The target is MioC, an FMN-binding protein from Pasteurellaceae; the sequence used may cover only one domain of it. Its binding site brings together the N-terminus, a helix end with the following loop, and the C-terminal helix. The binder is a nanobody, numbered sequentially along its chain rather than by an antibody scheme. All structures and outcomes here come from comparing computed models, not from measurement.

Target sequence: MKETIAVVSGSTLGSAEYVAEHLNDLLQQDFATTLIHGAHLDDIIEYKIWLIVTSTHGAGELPDNLKPLFKQIRQQNPNLTDLRFAVVCLGNSDYDTFCFAADTVQSVLTEKSAVEICPCLKIDTLTVEDNEQYAENWLPQFIQGLA

Starting nanobody: QVQLVESGGGLVQAGDSLRLSCAASGRTDSTRRIGWFRQALGKEREFVAVILRIGDIAYYTDSVKGRFTISRDNAKNTVYLQMNSLKPEDTAVYYCARLQKGYFRRYRGSEAYEYWGQGTQVTVSS

In the starting model, the nanobody's CDR1 and CDR2 meet target Gln29 and Asp30, while CDR3 reaches target Met1 to Glu3. CDR2 and CDR3 both touch target Phe31 and the C-terminal helix. Every mutation below is in the nanobody and is made on the current lead, initially the starting design.

The first candidate changes lysine 101 to glutamine and phenylalanine 104 to glutamate, both in CDR3. After these mutations, predicted affinity is much lower. Phe104 lies against target Phe31, Ile143, Leu146 and Ala147, whereas Glu104 keeps only Phe31. Gln101 gains a backbone hydrogen bond to target Phe31 but leaves Asp30. A charge on this hydrophobic patch is probably costly, though the two effects cannot be separated.

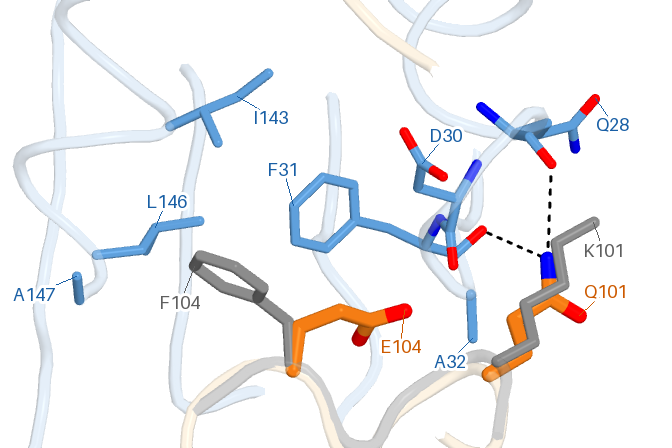
Lysine 101 to glutamine and phenylalanine 104 to glutamate near target Phe31 and Ile143, with old side chains gray, new ones orange and target residues blue. Only one of the repeated predictions is pictured each time, with dashes for its possible hydrogen bonds; a bond that most other predictions lack is treated as absent in the text.

Next come leucine 52 to tyrosine in CDR2 and phenylalanine 104 to tyrosine. This candidate is predicted to perform far worse than the current lead. Leu52 normally rests on target Asp30 and Phe104 on the hydrophobic patch. The mutant cannot be placed reliably, so crowding by either tyrosine is only a possibility.

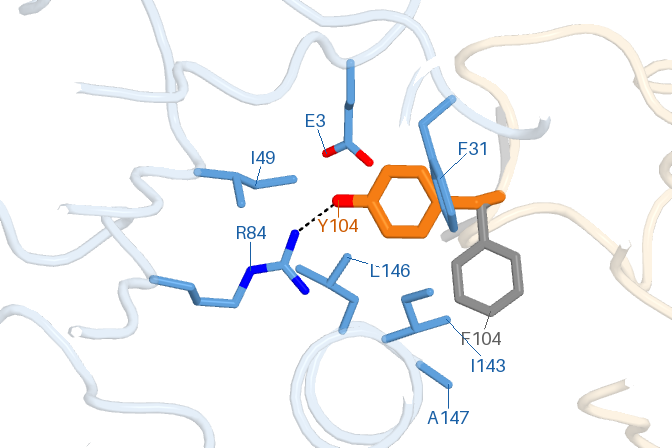
Phenylalanine 104 to tyrosine, with target Phe31, Ile143 and Leu146.

Another candidate combines tyrosine 59 to threonine in CDR2 with glycine 102 to glutamine, phenylalanine 104 to isoleucine and arginine 105 to tyrosine in CDR3. In predicted binding, the current lead has a large advantage. In the lead, Tyr59 touches target Ala147, and target Glu3 makes a backbone hydrogen bond with Gly102 and a salt bridge with Arg105. No dependable binding mode emerges to show which mutation matters.

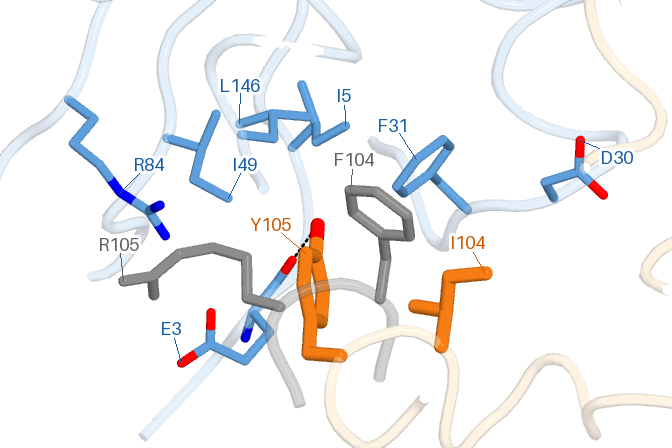
Arginine 105 to tyrosine and phenylalanine 104 to isoleucine, with target Glu3, Phe31 and Arg84.

After arginine 53 to histidine in CDR2 and arginine 105 to proline, modelled affinity is lower. His53 keeps the backbone hydrogen bond to target Asp30 and adds a hydrogen bond to Gln29. Pro105, however, gives up the salt bridge to target Glu3 and makes no lasting contact, while neighboring Phe104 slips off target Ile143. The proline is the likelier cause, but it is not tested alone.

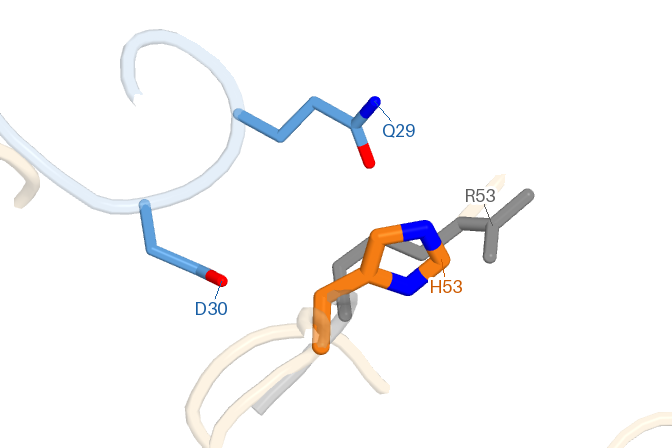
Arginine 53 to histidine, with target Gln29 and Asp30.

With arginine 33 to leucine in CDR1 and arginine 106 to isoleucine in CDR3, the candidate is predicted to perform on par with the current lead, which stays. Leu33 still touches target Asp30 but loses the salt bridge to it and the hydrogen bond to the Gln29 backbone. Arg106 only grazes target Met1, and Ile106 has no stable contact. The salt bridge appears dispensable, perhaps because water competes for such exposed pairs.

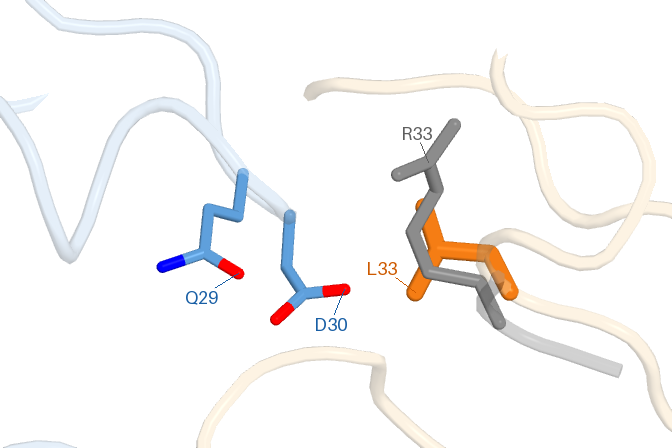
Arginine 33 to leucine, with target Gln29 and Asp30.

Phenylalanine 104 to isoleucine on its own leaves the predicted advantage with the current lead. Ile104 retains target Phe31 but no longer reaches Ile143, Leu146 or Ala147. Hydrophobicity alone seems insufficient: the ring spans the gap between the target's loop and its C-terminus, which the shorter, branched side chain does not.

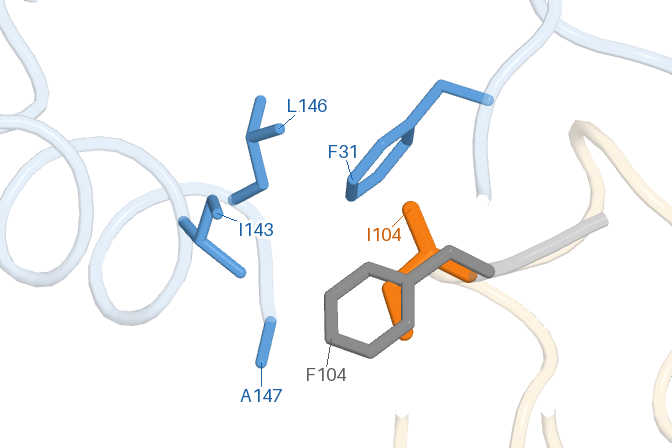
Phenylalanine 104 to isoleucine, with target Phe31, Ile143, Leu146 and Ala147.

After isoleucine 57 to valine in CDR2, computed affinity is lower. Val57 keeps target Pro140 and Ile143 and adds Gln144. Elsewhere, Tyr59 gains a hydrogen bond to the target Ile143 backbone, but Leu52 and Ile54 lose their packing on target Asp30, and Phe104 loses Ile143. The smaller side chain may let the nanobody settle differently, loosening nearby contacts.

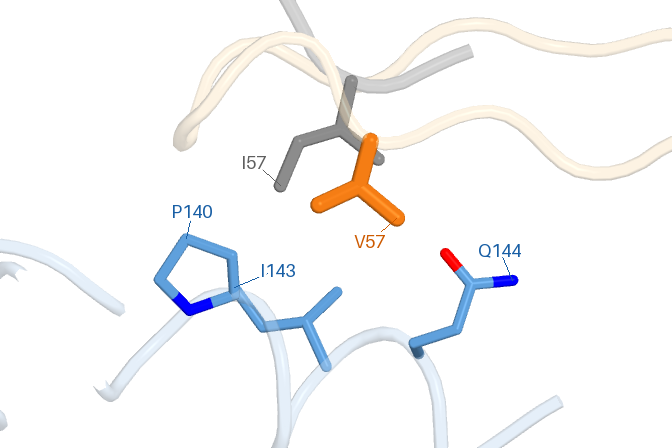
Isoleucine 57 to valine, with target Pro140, Ile143 and Gln144.

The candidate with isoleucine 54 to valine, also in CDR2, is predicted to perform worse than the current lead. Ile54 reaches target Leu26, Leu27 and Phe31. Val54 loses these, keeping Ile143 and Asp30, including the backbone hydrogen bond. Removing a single carbon apparently underfills this hydrophobic groove, and a new bond from Tyr59 to the target backbone does not compensate.

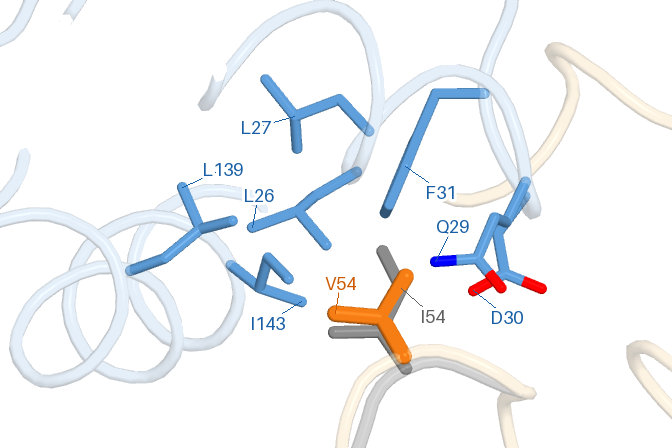
Isoleucine 54 to valine, with target Leu26, Leu27, Phe31 and Ile143.

The next candidate has leucine 52 to phenylalanine, isoleucine 54 to tyrosine, isoleucine 57 to leucine and phenylalanine 104 to tyrosine. Predicted binding strongly favors the current lead. These positions normally cover target Asp30, Phe31 and the C-terminal helix, and the mutant's placement is too uncertain to read contacts from. The added bulk may overfill the site, but no single mutation can be blamed.

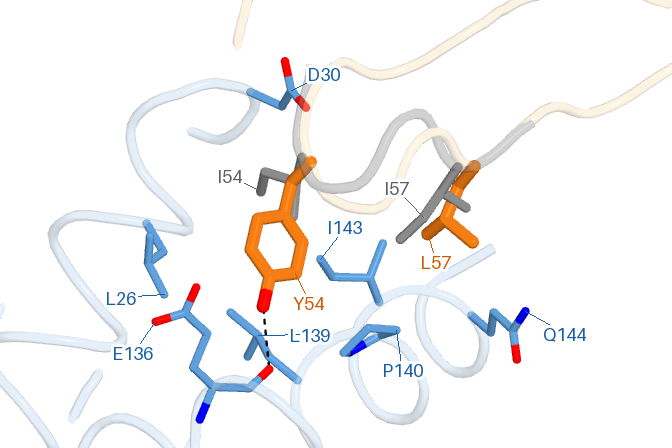
Isoleucine 54 to tyrosine and isoleucine 57 to leucine, with target Leu26, Asp30, Pro140 and Ile143.

After tyrosine 107 to arginine in CDR3, predicted affinity is higher, and this candidate becomes the current lead. Both side chains touch target Ala147, while Arg33 loses its salt bridge and Lys101 some of its packing. The contacts do not explain the gain.

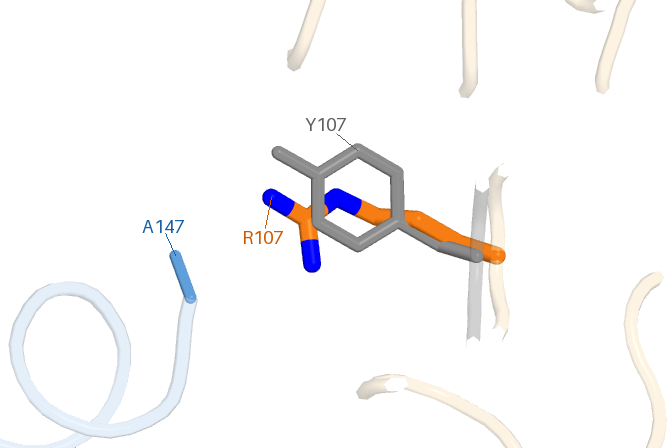
Tyrosine 107 to arginine, with target Ala147.

With lysine 101 to leucine and tyrosine 103 to phenylalanine in CDR3, the candidate is predicted to outperform the current lead, and both mutations are carried forward. Leu101 trades a hydrogen bond to the target Gln28 backbone for packing on Asp30, and keeps Phe31. Phe103 covers target Met1 and Lys2, as the tyrosine does. A nonpolar side chain plausibly suits the Phe31 ring better than lysine, although the gain belongs to the pair.

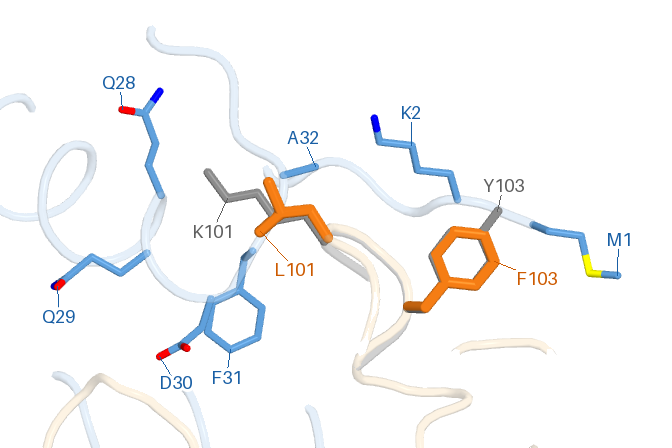
Lysine 101 to leucine and tyrosine 103 to phenylalanine, with target Met1, Lys2, Asp30 and Phe31.

Another candidate joins aspartate 29 to serine and arginine 32 to glycine in CDR1 with arginine 53 to lysine and isoleucine 57 to leucine in CDR2. The predicted advantage goes to the candidate, which becomes the current lead. The two CDR1 positions give up their contact with target Gln29, which is only marginal for nanobody Asp29. Lys53 adds a hydrogen bond to that glutamine and keeps the backbone bond to target Asp30, while Leu57 retains target Pro140 and Ile143. The new bond may help, but none of these mutations is isolated.

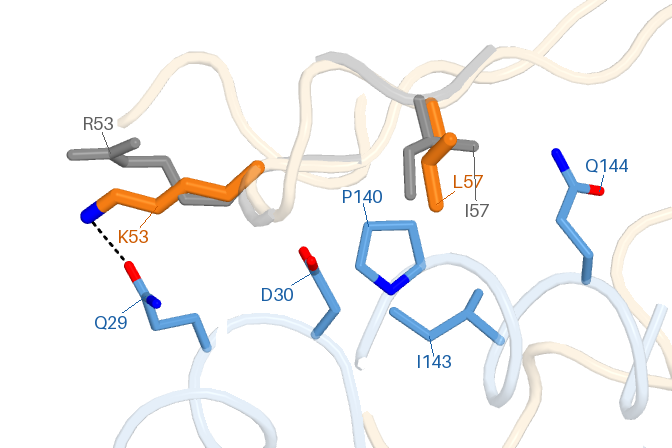
Arginine 53 to lysine and isoleucine 57 to leucine, with target Gln29, Asp30, Pro140 and Ile143.

After phenylalanine 103 to tyrosine and glycine 109 to serine in CDR3, modelled affinity is about the same, and neither is kept. Either ring lies on target Met1 and Lys2, and position 109 makes no persistent contact. The hydroxyl seems unimportant, which suggests that Leu101 supplies the earlier gain of its pair.

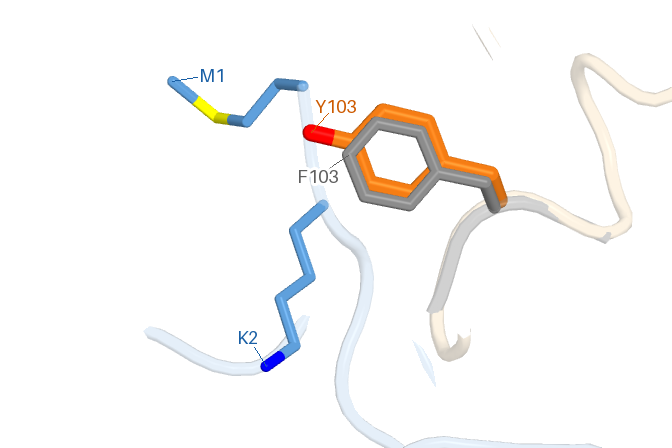
Phenylalanine 103 to tyrosine, with target Met1 and Lys2.

The candidate with arginine 107 to methionine is predicted to match the current lead, so arginine stays. Both touch target Ala147. Positive charge therefore seems unnecessary here; a long, flexible side chain may simply fit better than the original tyrosine.

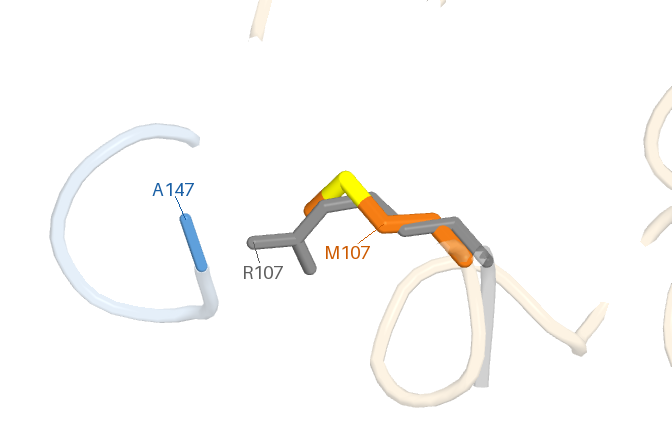
Arginine 107 to methionine, with target Ala147.

For leucine 52 to lysine, predicted binding favors the current lead by a wide margin. Leu52 sits against target Asp30 and Phe31, and the mutant has no reliable binding mode. Although lysine could in principle pair with the aspartate, the position probably needs compact, nonpolar packing.

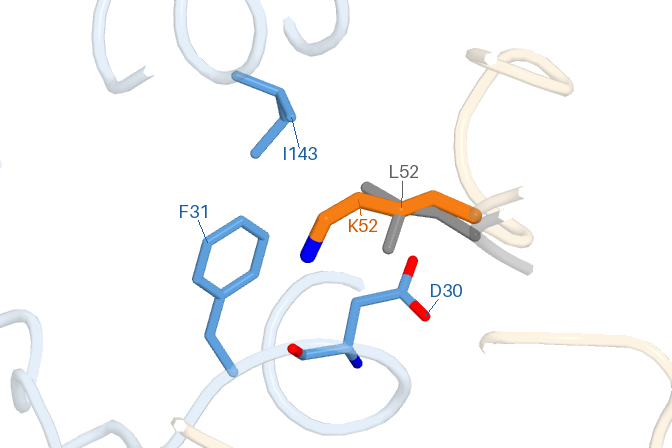
Leucine 52 to lysine, with target Asp30, Phe31 and Ile143.

After leucine 52 to serine, isoleucine 54 to leucine, glycine 102 to histidine and arginine 106 to valine, predicted affinity is much lower. The mutations affect the packing around target Phe31 and the residue that bonds to the target Glu3 backbone. The modelled complex is too uncertain to tell their effects apart.

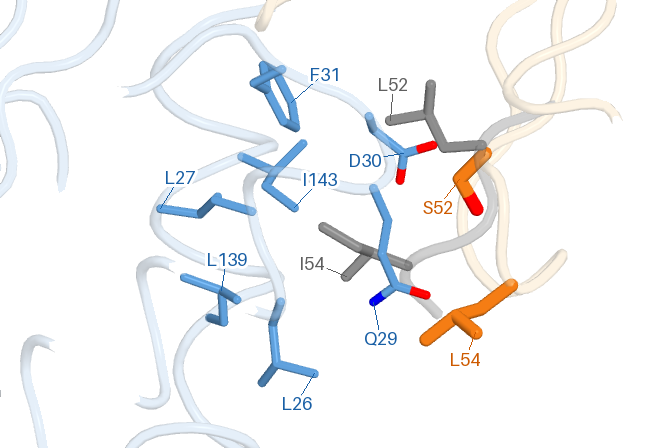
Isoleucine 54 to leucine and leucine 52 to serine, laid onto the earlier design's pose, with target Leu27, Asp30, Phe31 and Ile143.

With leucine 57 to tyrosine, leucine 101 to phenylalanine, glycine 102 to arginine and arginine 106 to valine, the candidate is predicted to perform far worse than the current lead. Rings replace the leucines lying on target Pro140 and Phe31, and no trustworthy placement results. Every candidate that replaces Gly102 fares this way, hinting at little room beside target Glu3, but each carries other mutations too.

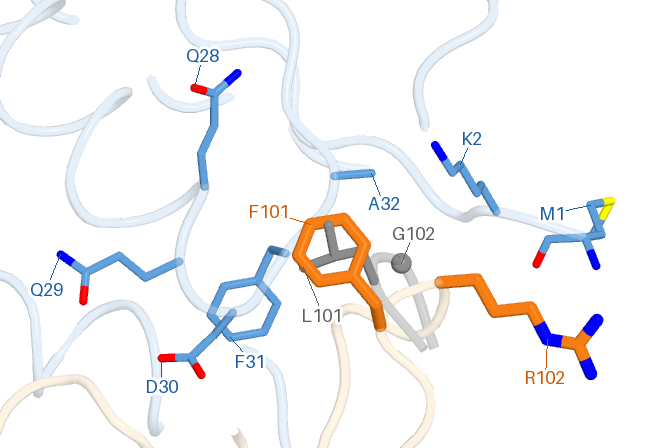
Leucine 101 to phenylalanine and glycine 102 to arginine, with target Met1, Lys2, Asp30 and Phe31.

The best design overall carries Ser29, Gly32, Lys53, Leu57, Leu101, Phe103 and Arg107. It is predicted to bind far better than the starting nanobody, with a confidently modelled interface.

Final nanobody: QVQLVESGGGLVQAGDSLRLSCAASGRTSSTGRIGWFRQALGKEREFVAVILKIGDLAYYTDSVKGRFTISRDNAKNTVYLQMNSLKPEDTAVYYCARLQLGFFRRRRGSEAYEYWGQGTQVTVSS

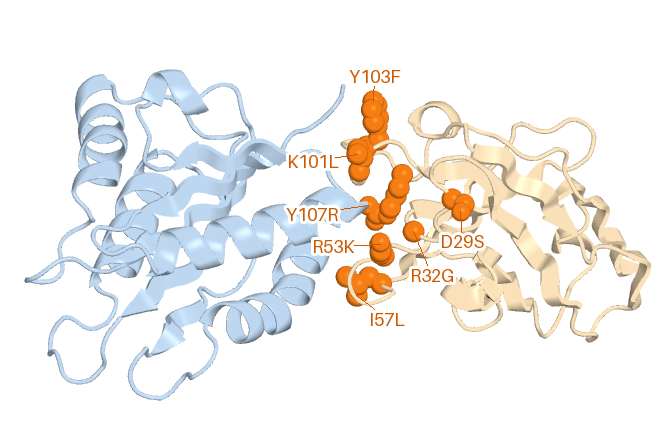
The final complex, with the target pale blue, the nanobody pale orange and side chains that differ from the start as orange spheres.

The predictions favor a binder that closely fits the hydrophobic surface around target Phe31 and Ile143. Nanobody Phe104 and Ile54 carry that fit, supported by leucine at 52 and 101 and leucine or isoleucine at 57. Around this core, the favored design makes backbone hydrogen bonds from positions 53 and 54 to target Asp30 and from Gly102 to target Glu3, which also pairs with Arg105. Nanobody position 103 accepts phenylalanine or tyrosine, 107 prefers arginine or methionine to tyrosine, and a salt bridge from 33 appears optional. The models argue against valine at 54 or 57, isoleucine at 104 and lysine at 52. Charge at 104, extra bulk in the core and replacement of Gly102 or Arg105 also look unfavorable, though that evidence comes only from combined mutations.